# Redesigning a nanobody against LptC

The target was LptC, the periplasmic protein of the LPS export ABC transporter, from Colwelliaceae.

Target sequence: MSKVFSKYIIAIYFYVGLVASATGHTYFFGVSDLNVNPKTQRIEIIHQYTGHDIENAIAEGKQIHFSAEHKNYDLYIQQYFEQQFTLTQNKIKVPLNWLGFEVISGKIIAYQESTQQTFLSQMVVKNAILTDTYPKQVNTVNFQGVDLQGKAFFGSLTFDHRSKEEKITSQLVHE

Starting nanobody, numbered sequentially along the chain: DVQLQASGGGSVQAGGSLRLSCVASQNIFSSVAAGWYRQVPGSQRERVALIFGDNINYAGSVEGRFTISRDNAKNSIYLQMNNLKPEDSAVYYCRALRGRSYWGQGTQVTVSS

Co-folded model of the target and the binder:
Amino acid sequence: MSKVFSKYIIAIYFYVGLVASATGHTYFFGVSDLNVNPKTQRIEIIHQYTGHDIENAIAEGKQIHFSAEHKNYDLYIQQYFEQQFTLTQNKIKVPLNWLGFEVISGKIIAYQESTQQTFLSQMVVKNAILTDTYPKQVNTVNFQGVDLQGKAFFGSLTFDHRSKEEKITSQLVHE
Amino acid sequence: DVQLQASGGGSVQAGGSLRLSCVASQNIFSSVAAGWYRQVPGSQRERVALIFGDNINYAGSVEGRFTISRDNAKNSIYLQMNNLKPEDSAVYYCRALRGRSYWGQGTQVTVSS
């Protein structure tokens, strides 16, 4: 999954027919993984989204031309993820550190970490990434951790333009 | 103020092994995304391997031959490179992602056929 070539997306725009005929860009899925680090008890977050879709969403929202050559490329990518993905617990926003991102094989892979120790249980996740720009976008948030008793819990949440907030509940704790 | 020091490069014949080390000036690697990148003159840097928490990712060209590891007690990450090929010749850089990128100075790897 992580080996999508970044040049593939550039080639789509410069050669006729071969990439367009593949129809590989007609699927609109994004994935975020939330893992509680057992040593720090901080939430580690990895986002994986189609790079050109993120760029297009930023371009549309700001009414600009936006590509990797833009002087604020890194900043606008950061701001977009920070605006569209948030965690809330007990009605208080969980602070997230932006660690950075990479563009690999046409995907943006972005990294965040919570600033403090926290639990995933009862966390409200907002994920609106790409859902306003692409009504067909479906995002999955996978979560994994262990509780203080050492029991593993994990599960997933699904988001789209109609359901941008979901809550992690104890009923997802198993295995 | 984080400084990264890469070392362990050198010359080796094809099929050989090298181990790269990257030492941080502070205890940083336990809570960052960190990895190894390489660059041949005239090309963009490419990611070779990355570690973030329990997630490890390798470039397809090195998977099965290279292993990234982390030793938080020594503030270090490593790249074990086995079965080296001439196309692995490059300057290797370590990187830590924490709000911005921190880069090591690079260490040259040269693989002769």

All the structures here, and every gain, loss or lack of change, came from computation rather than measurement.

## The CDR1 and CDR3 loops

Round 1 mutated the binder's CDR1 with Ser31→Asp, and the modelled interface deteriorated severely. Serine had only grazed the target's Leu99 and Glu113, and with aspartate there was no reliable pose. A new negative charge near Glu113 may have been repelled. The starting design remained the running best.

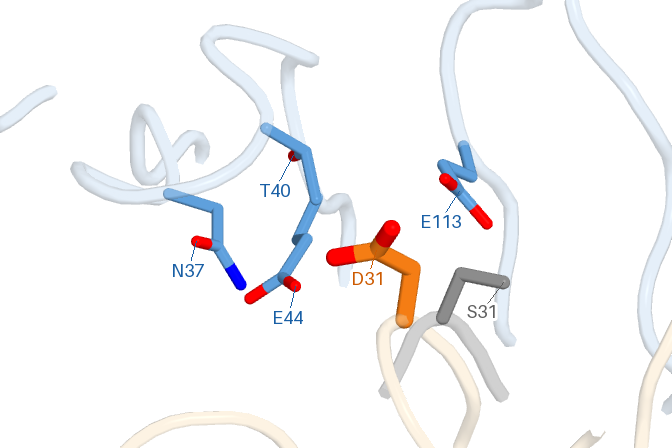
Ser31→Asp laid onto the earlier pose near target Asn37, Thr40, Glu44 and Glu113, with the old side chain gray, the new one orange and target residues blue. In every panel, a dashed line is a polar contact in that particular model; some don't hold up in repeat predictions, and the text doesn't count them.

In round 2, Gly99→Asn in the binder's CDR3 was predicted to be damaging and was dropped. Glycine had formed a backbone-to-backbone hydrogen bond with the target's Trp98, while the variant could not be placed with confidence. Glycine allows close approaches and backbone angles that other residues find harder, which may have mattered here.

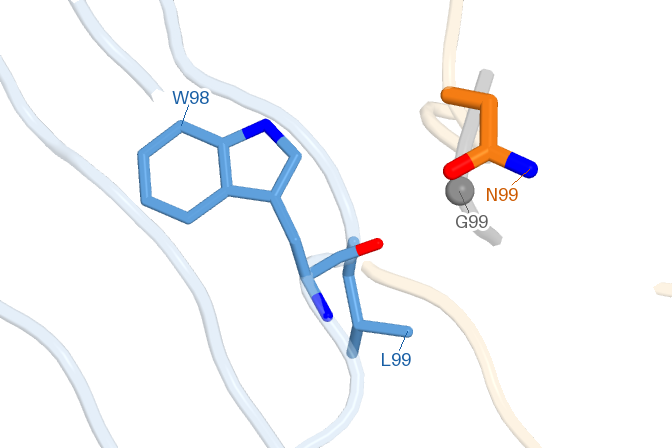
Gly99→Asn with target Trp98 and Leu99.

Round 3 tried Leu97→Phe, also in CDR3, and computed binding went up sharply. Leucine had rested against the target's Leu99, whereas phenylalanine also reached Gly100, Glu102 and Tyr111. A flat ring plausibly suited this patch, where the target's glycine leaves the strand's backbone exposed. The binder's Arg47 stopped packing against Glu102 and its Gly99 lost the bond to Trp98, yet this variant became the running best.

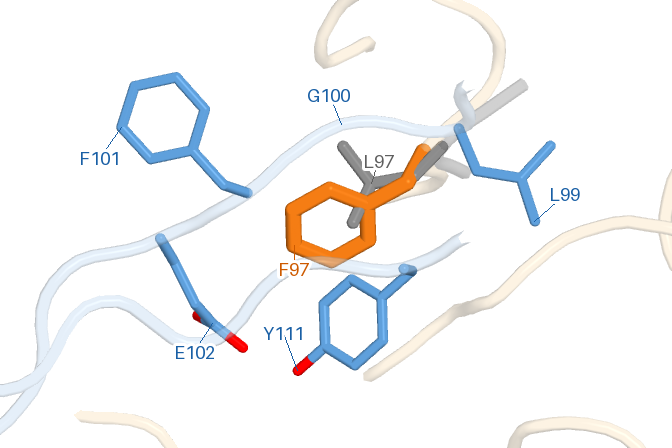
Leu97→Phe with target Leu99, Gly100, Phe101, Glu102 and Tyr111.

Phe97→Tyr, in round 4, was expected to give a much weaker binder. The ring's four contacts gave way to an uncertain pose. Tyrosine adds only a hydroxyl, so that group may have lacked room or a hydrogen-bonding partner. Phe97 stayed.

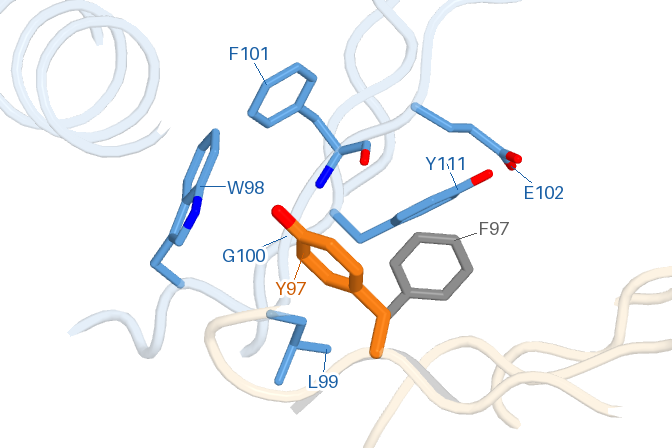
Phe97→Tyr laid onto the earlier pose, with target Trp98 through Glu102 and Tyr111.

## CDR2 and the target surface around Tyr111

Round 5 introduced Leu50→Arg in CDR2, and the modelled interface improved. Leucine had simply leaned on the target's Tyr111. Arginine kept that packing and added a hydrogen bond to the same residue, probably because it combines a long hydrocarbon stem with a tip rich in donors. Arg50 joined Phe97 in the running best.

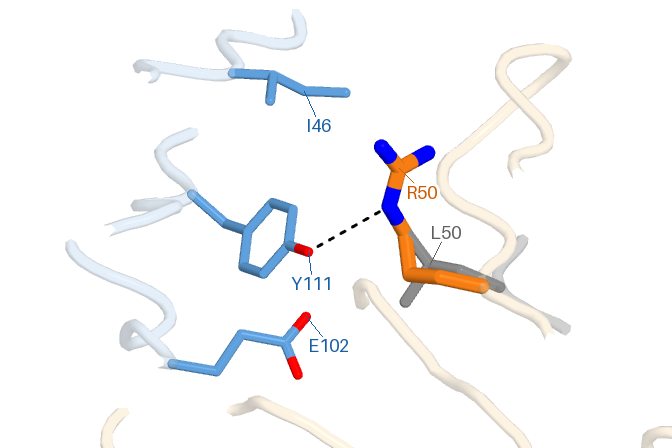
Leu50→Arg with target Ile46, Glu102 and Tyr111.

With Phe52→Asp in round 6, computed binding fell steeply. The binder's phenylalanine had lain across the target's Glu44, Ile46, Leu99 and Tyr111, and no dependable pose emerged without it. Aspartate likely both uncovered a largely hydrophobic patch and put a like charge beside Glu44. The mutation was discarded.

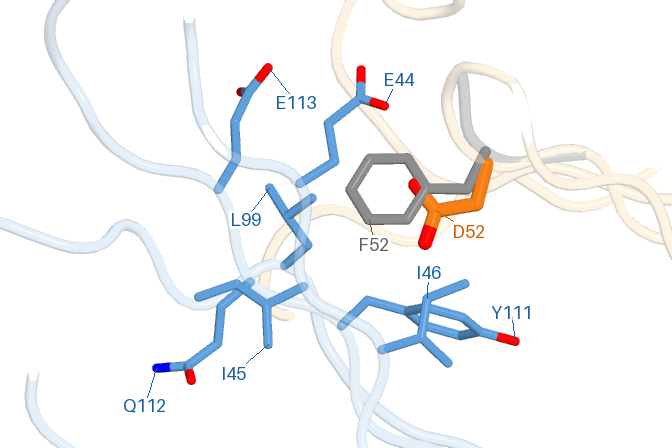
Phe52→Asp laid onto the earlier pose, with target residues including Glu44, Ile46, Leu99 and Tyr111.

Round 7 tested Asp54→Gln, which was predicted to be tolerated, with no real gain. The binder's aspartate had brushed the target's Pro38 and Glu44, and the longer, neutral glutamine settled against Pro38. That contact with a target loop apparently counted for little, and the running best kept Asp54.

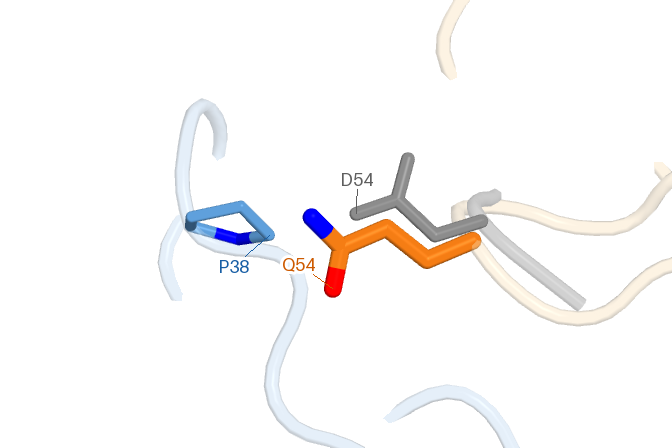
Asp54→Gln with target Pro38.

## CDR1 beside the target's Leu99

In round 8, Val32→Ala was predicted to be advantageous. Valine had made only glancing contact with the target's Leu99, and alanine made no steady contact at all. Next door, however, the binder's Ser31 gained a hydrogen bond to the target's Arg42. Trimming the branched side chain may have let CDR1 settle differently, an indirect benefit. Ala32 was carried forward alongside Arg50 and Phe97.

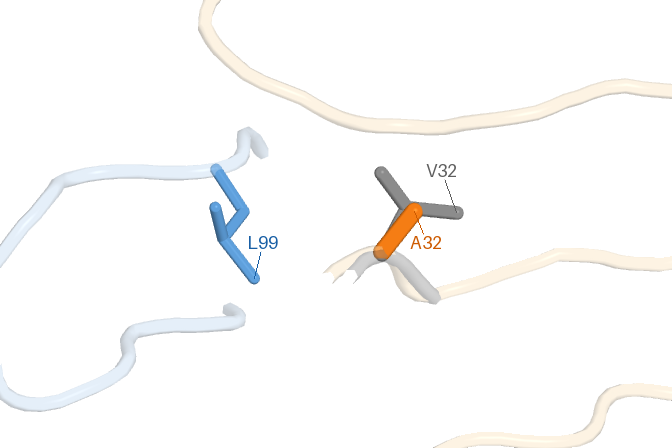
Val32→Ala with target Leu99.

## CDR3 and the target strand from Leu99 to Glu102

Round 9 made the mutation Phe97→Trp, and computed binding stayed about level. Tryptophan kept the contacts with the target's Gly100, Glu102 and Tyr111, traded Leu99 for Phe101, and hydrogen-bonded to the Phe101 backbone. Elsewhere, the binder lost the hydrogen bonds from Ser31 to Arg42 and from Arg47 to Tyr111, plus the salt bridge from Arg95 to Glu102. Gains and losses seemed to cancel, and Phe97 was retained.

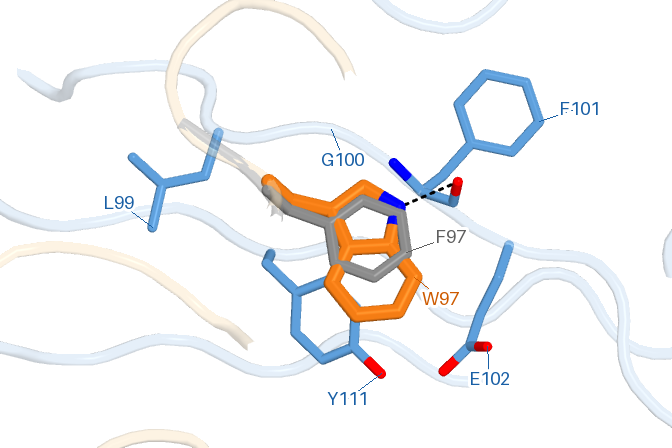
Phe97→Trp with target Leu99 through Glu102 and Tyr111.

After Arg95→Ser in round 10, the modelled interface deteriorated badly. The binder's arginine had formed a salt bridge with the target's Glu102, which a short, uncharged serine cannot do, and the variant had no trustworthy pose. Round 9 had lost that bridge without a net penalty, so either tryptophan compensated or Arg95 also supports the loop in other ways. The arginine stayed.

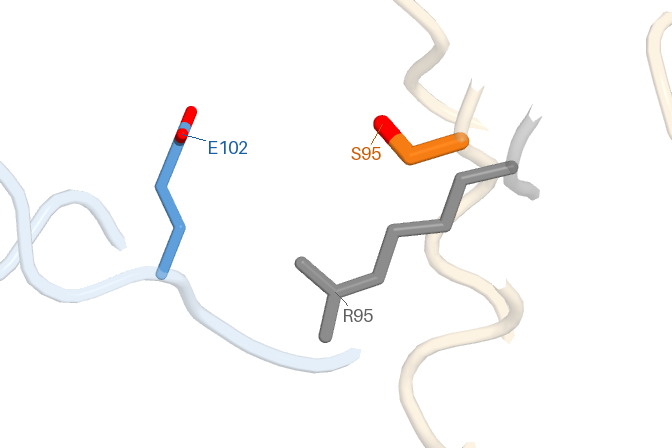
Arg95→Ser with target Glu102.

Round 11 brought Phe97→Val, expected to be a far weaker binder. Of the four target residues that the ring had covered, valine held only Gly100, and the binder's Ser31 let go of Arg42. Valine was probably too short to span the patch, so it was not kept.

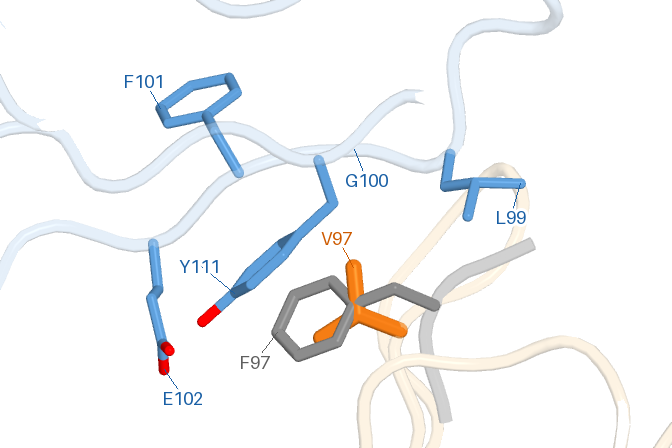
Phe97→Val with target Leu99 through Glu102 and Tyr111.

Phe97→Pro, in round 12, was predicted to be highly damaging and was also set aside. Proline still met the target's Glu102 and Tyr111 but not Leu99 or Gly100. The binder's Arg100 found a new hydrogen bond to the target's Ala68 backbone and packed against Tyr73 and Phe101. Meanwhile, the binder's Ser31, Asn55 and Arg95 lost their links to Arg42, Ile46 and Glu102, respectively. This reshuffling suggests that proline's constrained backbone distorted CDR3.

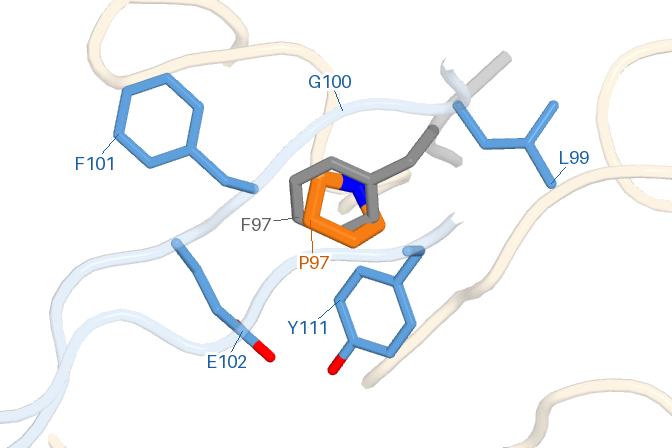
Phe97→Pro with target Leu99 through Glu102 and Tyr111.

In round 13, Phe97→Arg sent computed binding far down. The ring's packing was replaced by no credible pose, even though the target's Glu102 might have offered a salt bridge. The site seemed to favor nonpolar bulk, and the binder's Arg47 and Arg95 already paired with that glutamate. The running best was unchanged.

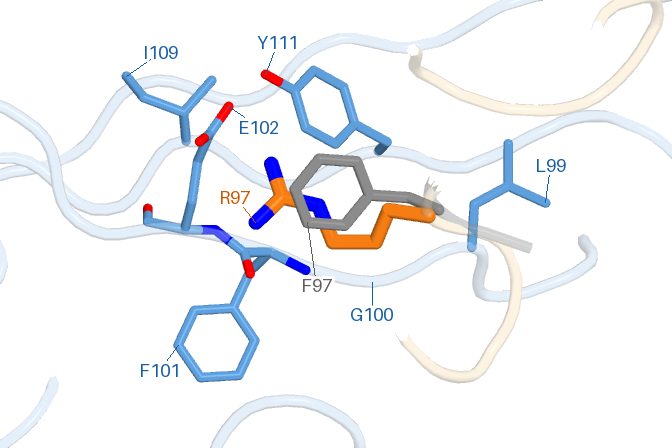
Phe97→Arg laid onto the earlier pose, with target Leu99 through Glu102, Ile109 and Tyr111.

Round 14 restored the starting residue with Phe97→Leu, and the predicted effect was roughly neutral. Leucine now lay against the target's Phe101 and Tyr111, rather than Leu99 as at the start, and the binder's Ser31 lost its bond to Arg42. Given the large gain in round 3, Arg50 and Ala32 may have changed how leucine fitted, though the contacts did not settle the question. Phe97 remained.

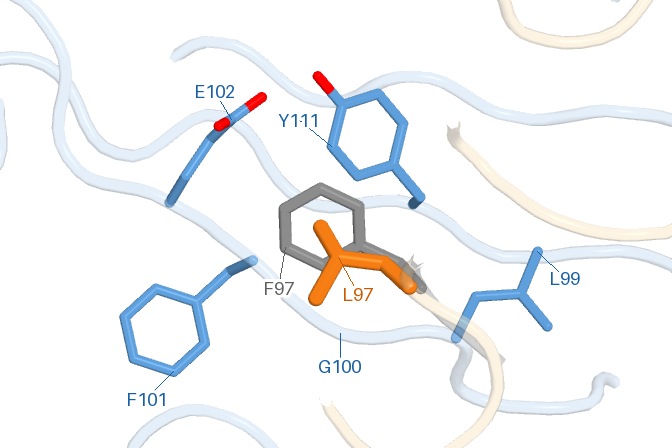
Phe97→Leu with target Leu99 through Glu102 and Tyr111.

## CDR2 facing the target's Tyr111 and Glu44

Round 15 tried Arg50→Lys, and the modelled interface deteriorated greatly. Lysine still packed against the target's Tyr111 but did not hydrogen-bond to it, and the bond from the binder's Ser31 to Arg42 disappeared too. Positive charge alone was apparently insufficient, and arginine's longer reach and flat tip may have been what counted. Arg50 was kept.

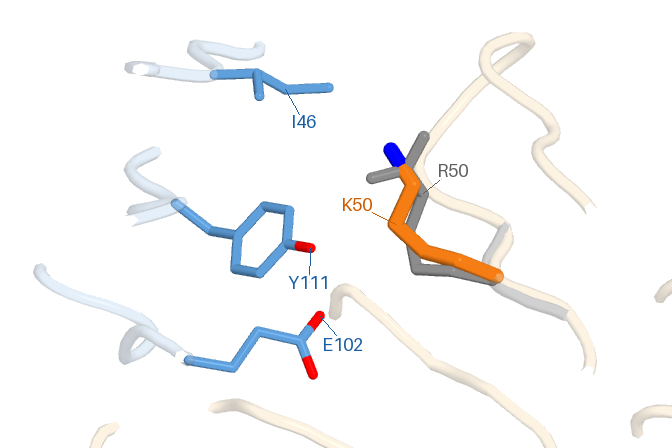
Arg50→Lys, with the old binder laid onto the new pose, beside target Ile46, Glu102 and Tyr111.

Gly53→Arg, in round 16, was expected to make a much weaker binder. The binder's glycine had only skimmed the target's Asn37 and Glu44. Arginine packed against Glu44 and formed salt bridges with it and Glu113, while the binder's Ser31 lost Arg42. These contacts did not explain the drop, particularly as the Ser31 bond had also vanished in neutral rounds. Gly53 stayed.

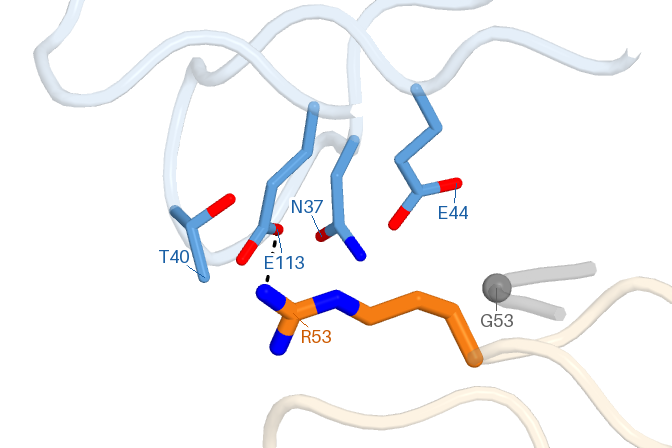
Gly53→Arg with target Asn37, Thr40, Glu44 and Glu113.

Round 17 tested Gly53→His, and computed binding dropped heavily. In place of glycine's faint contacts, histidine hydrogen-bonded to the target's Glu44 and Glu113 and packed against Glu44, while the binder's Ser31 again lost Arg42. Two different side chains had made attractive contacts and fared poorly, suggesting that CDR2 needed glycine's small size or backbone freedom. The mutation was rejected.

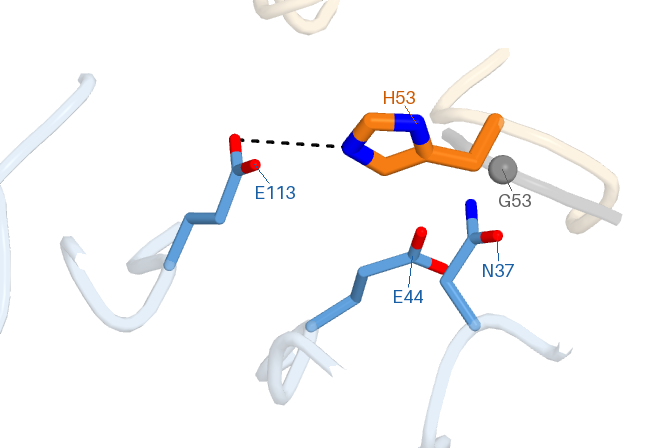
Gly53→His with target Asn37, Glu44 and Glu113.

## What LptC wants from a binder

The best design overall came from round 8 and carried Val32→Ala, Leu50→Arg and Leu97→Phe. It had a confidently modelled interface and was expected to be a much stronger binder than the starting nanobody.

Final sequence: DVQLQASGGGSVQAGGSLRLSCVASQNIFSSAAAGWYRQVPGSQRERVARIFGDNINYAGSVEGRFTISRDNAKNSIYLQMNNLKPEDSAVYYCRAFRGRSYWGQGTQVTVSS

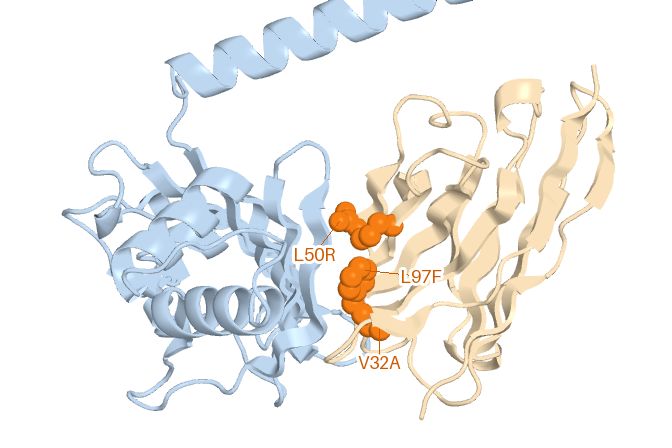
The final complex, with the target pale blue, the binder pale orange and the side chains that differ from the start as orange spheres.

The predictions favor covering the target's strands around Leu99 and Tyr111 with two phenylalanines, at binder positions 52 and 97. Position 97 also accepted tryptophan or leucine once Arg50 and Ala32 were present. Arginine is favored at binder position 50, to pack against and hydrogen-bond with Tyr111, and at 95, to pair with Glu102.

Several untested binder residues supported this core in the model. Tyr37 and Arg47 in the framework engaged the target's Glu102, with Arg47 also reaching Ile104 and Tyr111. Ala33 rested on Tyr111, Asn55 on Ile46, and the backbone of Arg98, like that of Gly99, hydrogen-bonded to the target's Leu99.

In the binder's loops, the predictions favor small residues: serine at 31, alanine at 32, and glycine at 53 and 99. Position 54 took aspartate or glutamine about equally well. They argue against aspartate at 31 or 52, lysine at 50, serine at 95, asparagine at 99, and tyrosine, valine, proline or arginine at 97. They also argue against a bulky side chain at 53, even one that reaches the target's glutamates.